# Fitting a nanobody to a primase-like domain

How do you hold a helical surface that mixes greasy side chains with charged ones? Nonpolar patches reward a close-fitting cover, while acids and amides need polar partners to replace the water they lose. That is the problem posed by this primase-like DNA-binding domain-containing protein from Hyphomicrobium.

Target sequence: MGDKVEELGWQVATFAADRLHPDEYSCVGSSAVWEAYLAWCRERHAVPLAFAVFHNEFEKVAEAVGMKRRQVGAHVNYDGVRVESTVTA

Starting nanobody: EVQLVESGGGLVQPGGSLRLSCAASGYTFSSYSNGWYRQAPGKGREFVAAISSRGSTIYADSVKGRFTISRDNSKNTVYLQMNSLRAEDTAVYYCAASSGSRPFLAYWGQGTQVTVSS

All structures and binding effects here come from computation and await experimental testing. Numbering runs sequentially along each chain, without an antibody scheme. Residues belong to the nanobody unless marked as the target's.

## Ala50 to Thr, Phe104 to Trp

Q: Ala50 in CDR2 rests on target Trp10, and Phe104 in CDR3 contacts target Gln11, Trp40, Arg44 and Ala46. What happens with threonine in place of Ala50 and tryptophan in place of Phe104?

A: Predicted binding is greatly reduced, and no reliable pose emerges. Both side chains grow, so either may crowd the interface.

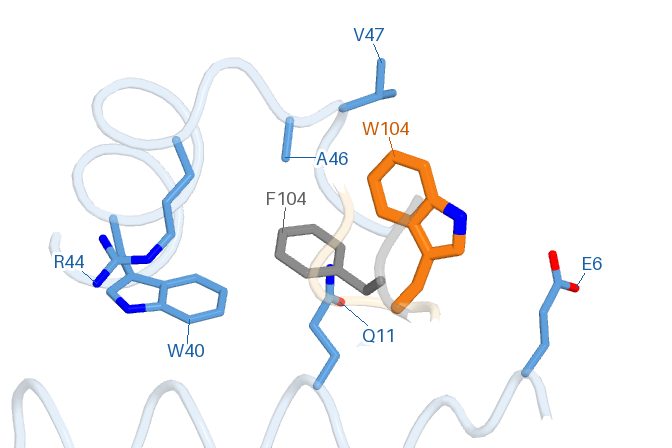
Tryptophan in place of Phe104 near target Gln11, Trp40 and Arg44, with the old side chain gray, the new orange and target residues blue. These views use one predicted model apiece and draw its polar contacts as dashes; only those that persist from model to model count as bonds in the text.

## Ser52 to Arg, Pro103 to Val

Q: Ser52 in CDR2 hydrogen-bonds to target Asp18, while Pro103 in CDR3 has no lasting contact. How does arginine in place of Ser52 fare, with valine in place of Pro103?

A: Predicted affinity falls sharply, leaving the pose uncertain. Arginine could pair with an acid but may be too long here, and losing proline may loosen the loop.

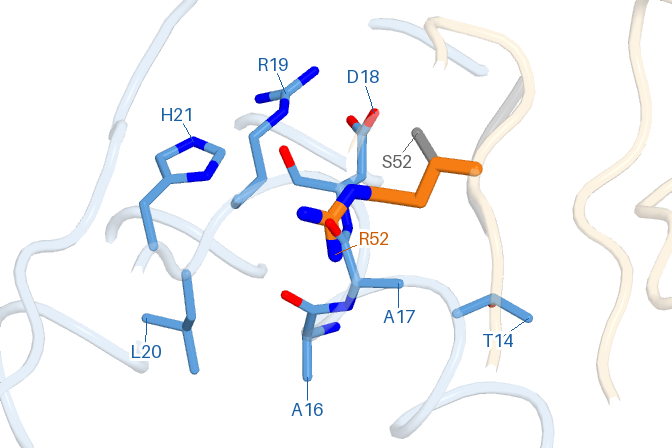
Arginine in place of Ser52, overlaid on the earlier pose near target Asp18.

## Gly35 to Arg, Phe104 to Trp, Ala106 to Leu

Q: Gly35 in CDR1 grazes target Trp10, Phe104 contacts the patch around target Trp40, and Ala106 in CDR3 meets target Glu7. What about arginine in place of Gly35, tryptophan in place of Phe104 and leucine in place of Ala106?

A: The combination is predicted to be highly deleterious. No dependable complex forms in the model, perhaps because of the added bulk.

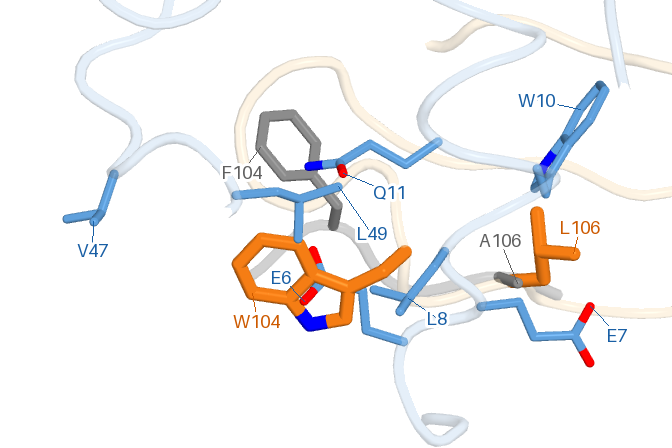
Tryptophan in place of Phe104 and leucine in place of Ala106, overlaid on the earlier pose near target Glu7, Trp10 and Gln11.

## Asn34 to Ser, Ser56 to Tyr, Phe104 to Tyr

Q: Asn34 in CDR1 brushes target Trp10, Ser56 in CDR2 hydrogen-bonds to target His21 and the target's Ala17 backbone, and Phe104 lies against target Trp40 and its neighbors. What follows from serine in place of Asn34 and tyrosine in place of both Ser56 and Phe104?

A: Predicted binding is improved, and this becomes the running best. Tyr56 packs against target His21, Ser34 still brushes target Trp10, and Tyr104 only grazes target Gln11. Ser98 in CDR3 takes over from the Ala97 backbone in hydrogen-bonding to target Trp10. The new ring contact may help, though no change is isolated.

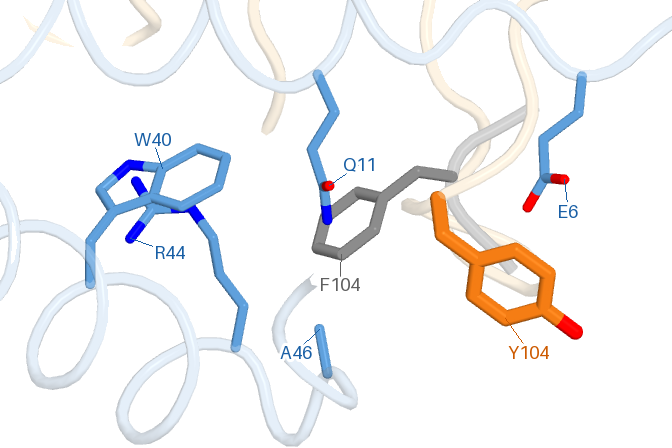
Tyrosine in place of Phe104, with target Gln11, Trp40 and Arg44.

## Ser101 to Asp, Tyr107 to Val

Q: In CDR3, Ser101 has no stable contact and Tyr107 skims target Asp3. Does aspartate in place of Ser101 matter, with valine in place of Tyr107?

A: Predicted binding is essentially unchanged, so neither is kept. Asp101 hardly reaches target Arg44, and Val107 makes no consistent contact. A new salt bridge from framework Arg45 to target Glu6 brings no evident net gain.

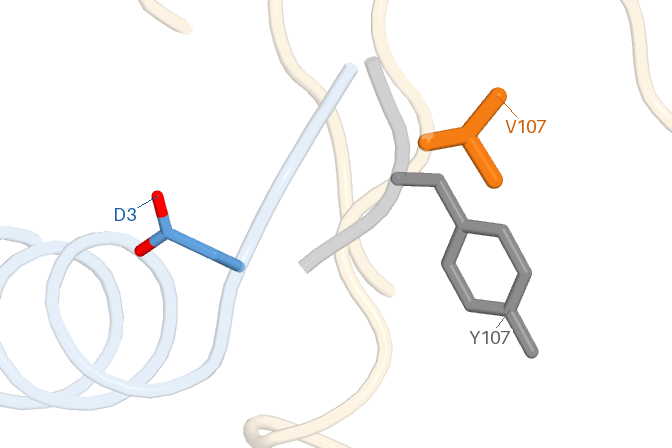
Valine in place of Tyr107, with target Asp3.

## Ser33 to Gln, Tyr59 to Arg

Q: Ser33 in CDR1 sits on target Thr14, and Tyr59 in CDR2 lightly touches target Val65. What comes of glutamine in place of Ser33 and arginine in place of Tyr59?

A: The pair is predicted to be roughly neutral, and the running best stands. Both preserve the old contacts, suggesting some tolerance for long polar side chains.

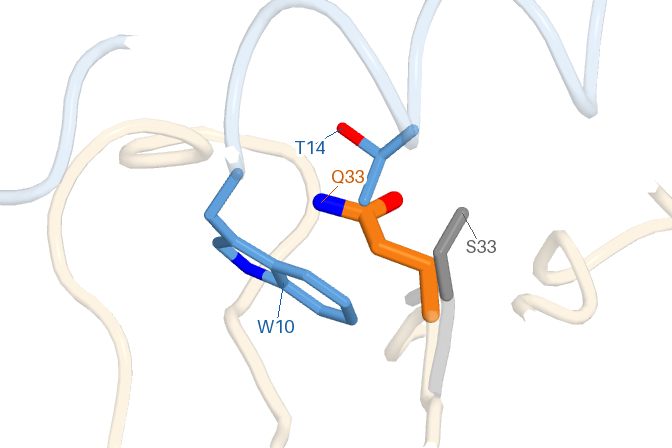
Glutamine in place of Ser33, with target Trp10 and Thr14.

## Ser34 to Ile, Ser98 to Phe

Q: Ser34 grazes target Trp10, and Ser98 hydrogen-bonds to it. How does the mutant with isoleucine in place of Ser34 and phenylalanine in place of Ser98 do?

A: Predicted binding is much weaker, without a trustworthy pose. Phenylalanine lacks serine's hydroxyl, and either larger side chain may obstruct the target's tryptophan.

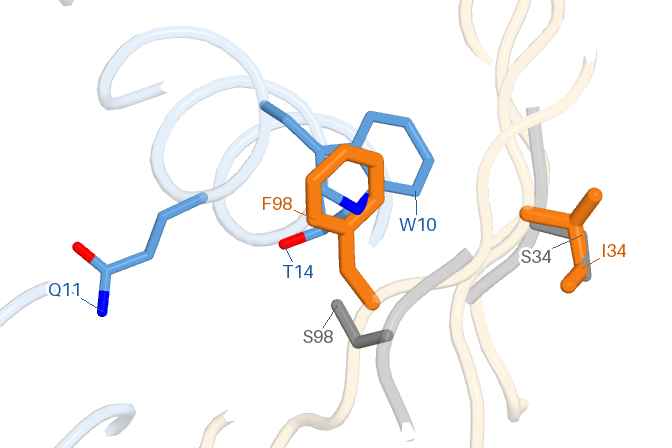
Phenylalanine in place of Ser98 and isoleucine in place of Ser34, overlaid on the earlier pose near target Trp10 and Thr14.

## Ser33 to Ala, Tyr56 to Ser

Q: Ser33 contacts target Thr14, and Tyr56 leans on target His21. What happens with alanine in place of Ser33 and serine in place of Tyr56?

A: Predicted affinity falls steeply. Ala33 retains its contact, but Ser56 only skims target Ala17, Asp18 and His21, making the lost ring the likelier cause.

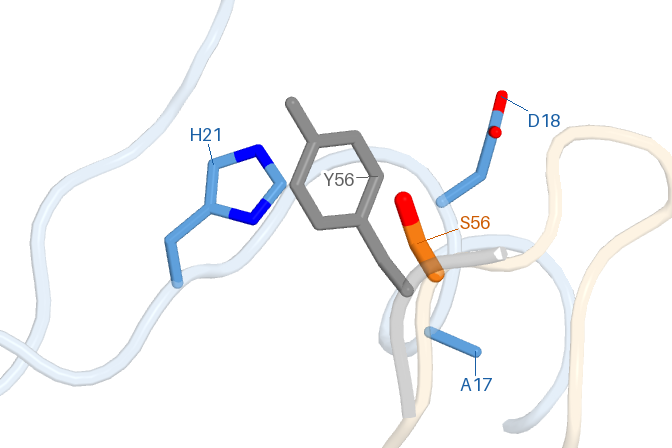
Serine in place of Tyr56, with target Ala17, Asp18 and His21.

## Ile58 to Leu, Ala96 to Ile

Q: Ile58 in CDR2 covers target Ala16, Ala17 and Val65, while Ala96 in CDR3 meets target Trp10. What about leucine in place of Ile58 and isoleucine in place of Ala96?

A: Predicted binding is stronger, and both enter the running best. Each keeps its partners, and Arg54 in CDR2 gains contact with target Val87. The new hydrocarbon shapes may fit these nonpolar surfaces more snugly.

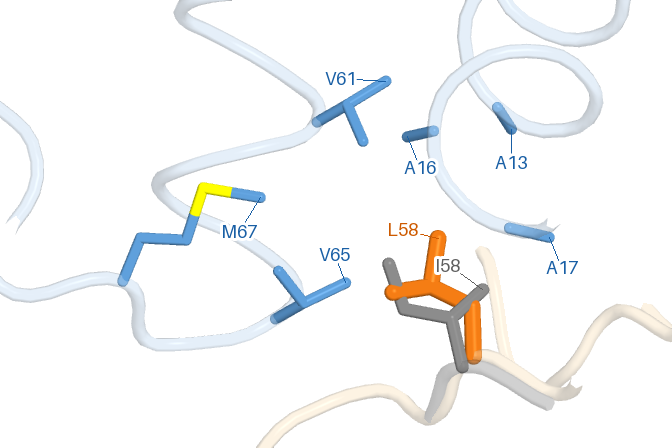
Leucine in place of Ile58, with target Ala16, Ala17 and Val65.

## Tyr56 to Leu, Ala106 to Glu

Q: Tyr56 packs against target His21. Ala106 touches target Glu7 and now shares a backbone hydrogen bond with target Val5. How do leucine in place of Tyr56 and glutamate in place of Ala106 fare?

A: Predicted binding is reduced by a wide margin. The pose shifts, and Ser98 loses its hydrogen bond. Leu56 contacts target Asp18 and His21, while Glu106 meets target Trp10 and sits near target Glu7, where like charges probably repel.

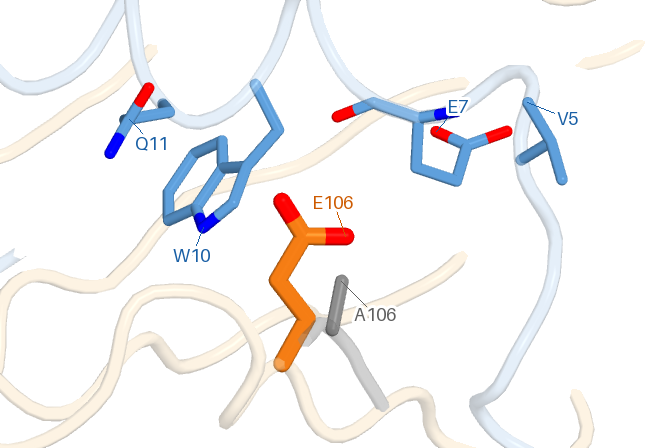
Glutamate in place of Ala106, with target Val5, Glu7 and Trp10.

## Tyr56 to Ser, Ile96 to Ala

Q: Tyr56 rests on target His21, and Ile96 on target Trp10. What follows from serine in place of Tyr56 and alanine in place of Ile96?

A: These reversions are predicted to be strongly deleterious. Ser56 recovers its original hydrogen bonds and Ala96 still touches target Trp10, but this apparently cannot replace the larger side chains' packing.

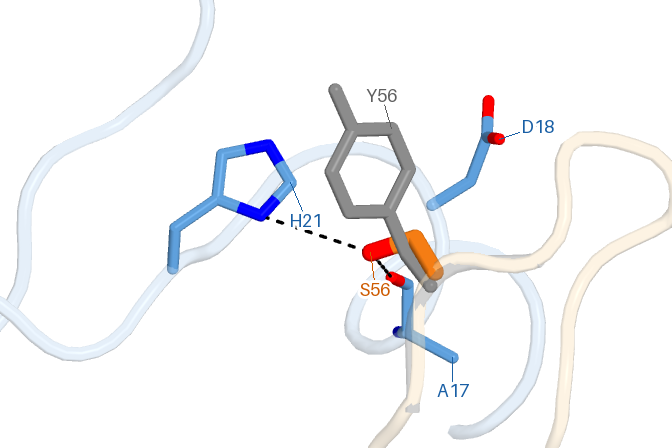
Serine in place of Tyr56, beside target Ala17 and His21.

## Tyr56 to Val, Ser98 to Leu, Arg102 to Pro

Q: Tyr56 contacts target His21, Ser98 hydrogen-bonds to target Trp10, and Arg102 in CDR3 has no regular partner. What about valine in place of Tyr56, leucine in place of Ser98 and proline in place of Arg102?

A: Predicted affinity falls drastically, and the model finds no convincing pose. The missing ring, the missing hydroxyl or a stiffened loop could each contribute.

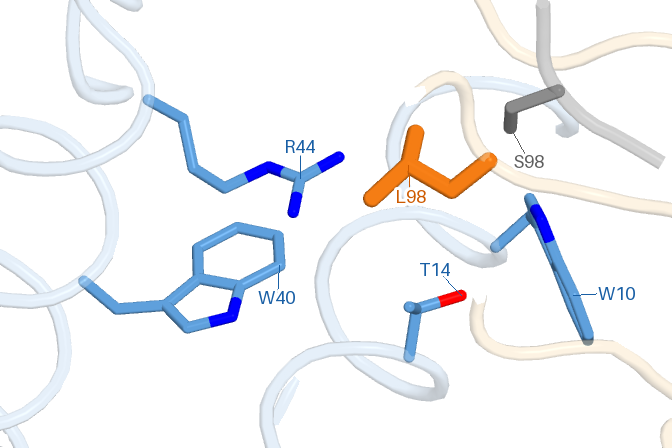
Leucine in place of Ser98, with target Trp10 and Thr14.

## Tyr104 to His, Tyr107 to Val

Q: Tyr104 now contacts target Glu6 and Gln11 and makes a backbone hydrogen bond with target Glu7, while Tyr107 lies on target Lys4. What comes of histidine in place of Tyr104 and valine in place of Tyr107?

A: Predicted affinity rises, giving a new running best. His104 keeps the backbone bond and target Gln11, and Val107 keeps target Lys4. Pro103 gains target Gln11 and Trp40, and Ser52 gains target Ala17. Smaller side chains may let CDR3 settle closer; valine's earlier neutral showing, in another context, tentatively points to histidine.

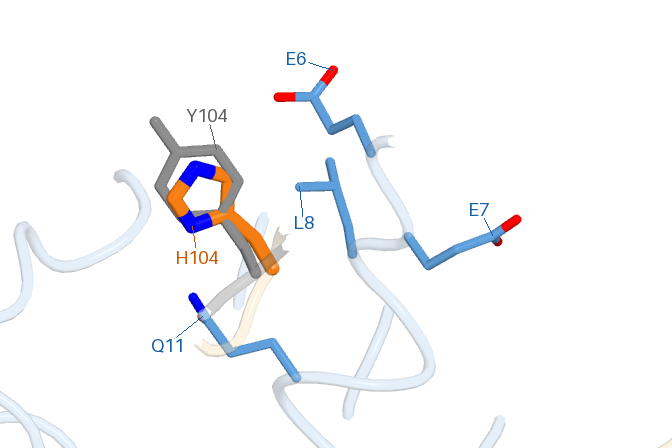
Histidine in place of Tyr104, with target Glu6, Glu7 and Gln11.

## Ser98 to Thr, Ala106 to Phe

Q: Ser98 hydrogen-bonds to target Trp10, and Ala106 contacts target Glu7 and the target's Val5 backbone. How do threonine in place of Ser98 and phenylalanine in place of Ala106 do?

A: Predicted binding is weaker. Thr98 preserves its hydrogen bond. Phe106 reaches target Trp10, but the backbone bonds at 104 and 106 disappear, as does the loop's packing on target Gln11. The ring may be displacing CDR3.

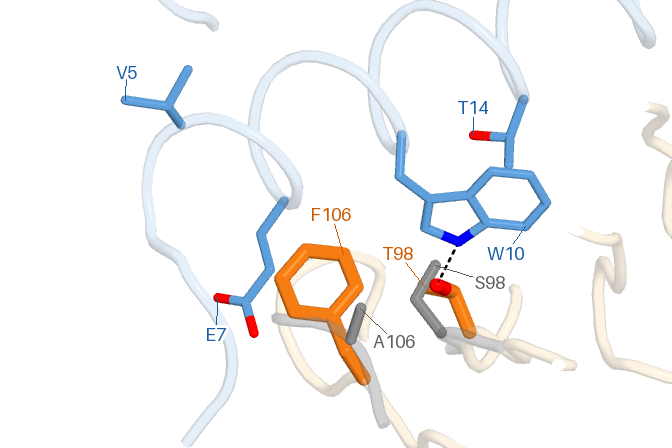
Phenylalanine in place of Ala106 and threonine in place of Ser98, with target Val5, Glu7 and Trp10.

## Ser34 to Lys, Gly35 to Ala

Q: Ser34 and Gly35 both skim target Trp10. What happens with lysine in place of Ser34 and alanine in place of Gly35?

A: Predicted binding is severely reduced. Lys34 finds no stable partner, Ala35 grazes target Thr14, and packing around target Trp10 rearranges, with Ala50 losing contact. Added volume may disturb this surface, though the contacts leave the size of the drop unexplained.

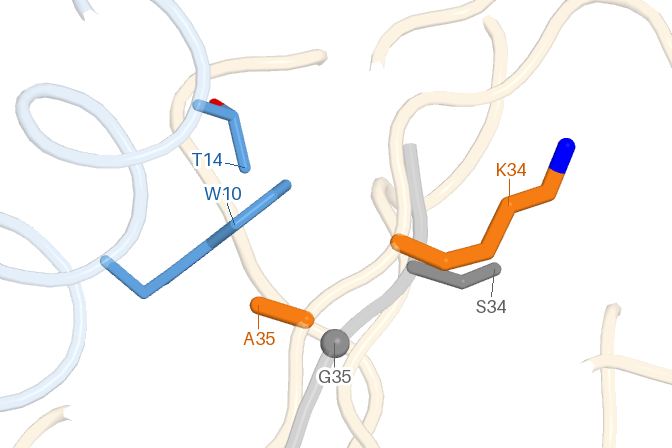
Alanine in place of Gly35 and lysine in place of Ser34, with target Trp10 and Thr14.

## Thr57 to Ser, Ala106 to Phe

Q: Thr57 in CDR2 brushes target Ala17, and Ala106 lies against target Val5 and Glu7. What about serine in place of Thr57 and phenylalanine in place of Ala106?

A: The pair is predicted to be deleterious. Ser57 keeps its light contact, while Phe106 again reaches target Trp10 as the same backbone bonds and packing vanish. That repetition implicates phenylalanine.

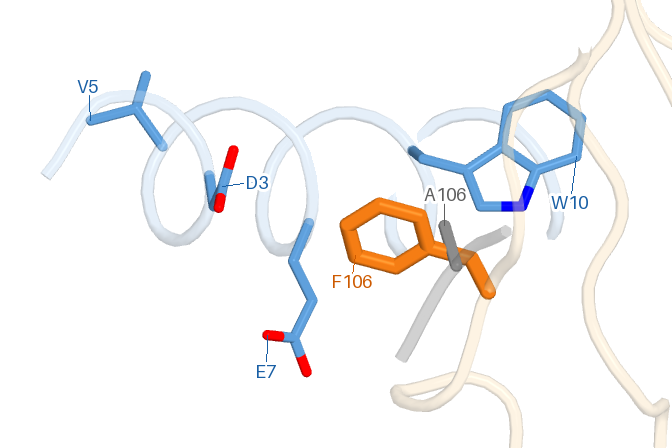
Phenylalanine in place of Ala106, with target Val5, Glu7 and Trp10.

## What this target wants

The overall best carries Ser34, Tyr56, Leu58, Ile96, His104 and Val107. Its predicted binding is far stronger than the start's, and its interface is modelled with confidence.

Final nanobody: EVQLVESGGGLVQPGGSLRLSCAASGYTFSSYSSGWYRQAPGKGREFVAAISSRGYTLYADSVKGRFTISRDNSKNTVYLQMNSLRAEDTAVYYCIASSGSRPHLAVWGQGTQVTVSS

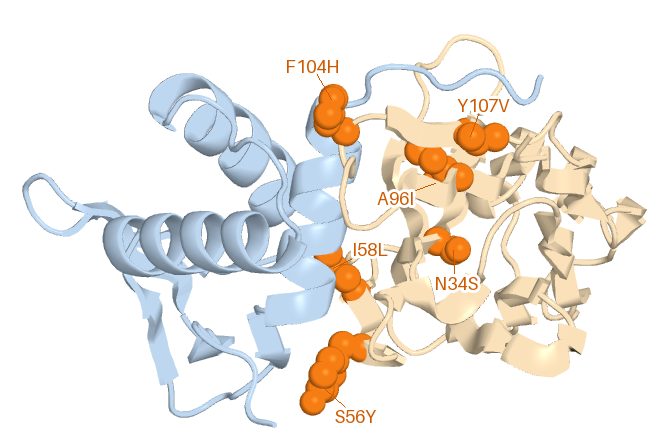
The final complex, with the target pale blue, the nanobody pale orange and side chains differing from the start as orange spheres.

The predictions favor surrounding target Trp10 with Tyr37, Ala50 and Ile96, plus a hydroxyl at 98. They favor an aromatic ring at 56 against target His21, and nonpolar Leu58 and Phe47 over the patch around target Ala13 and Val65. The target's acids have polar partners: Ser52 and Arg54 for target Asp18, and Arg45 and Trp108 for target Glu7. CDR3 does best with a compact ring at 104 and alanine at 106, whose backbones bond to target Glu7 and Val5.

Since changes always come in groups, the warnings are inferences. The predictions argue against enlarging 34 or 35, arginine at 52, losing the ring at 56, large nonpolar residues at 98, tryptophan at 104, and bulk or negative charge at 106.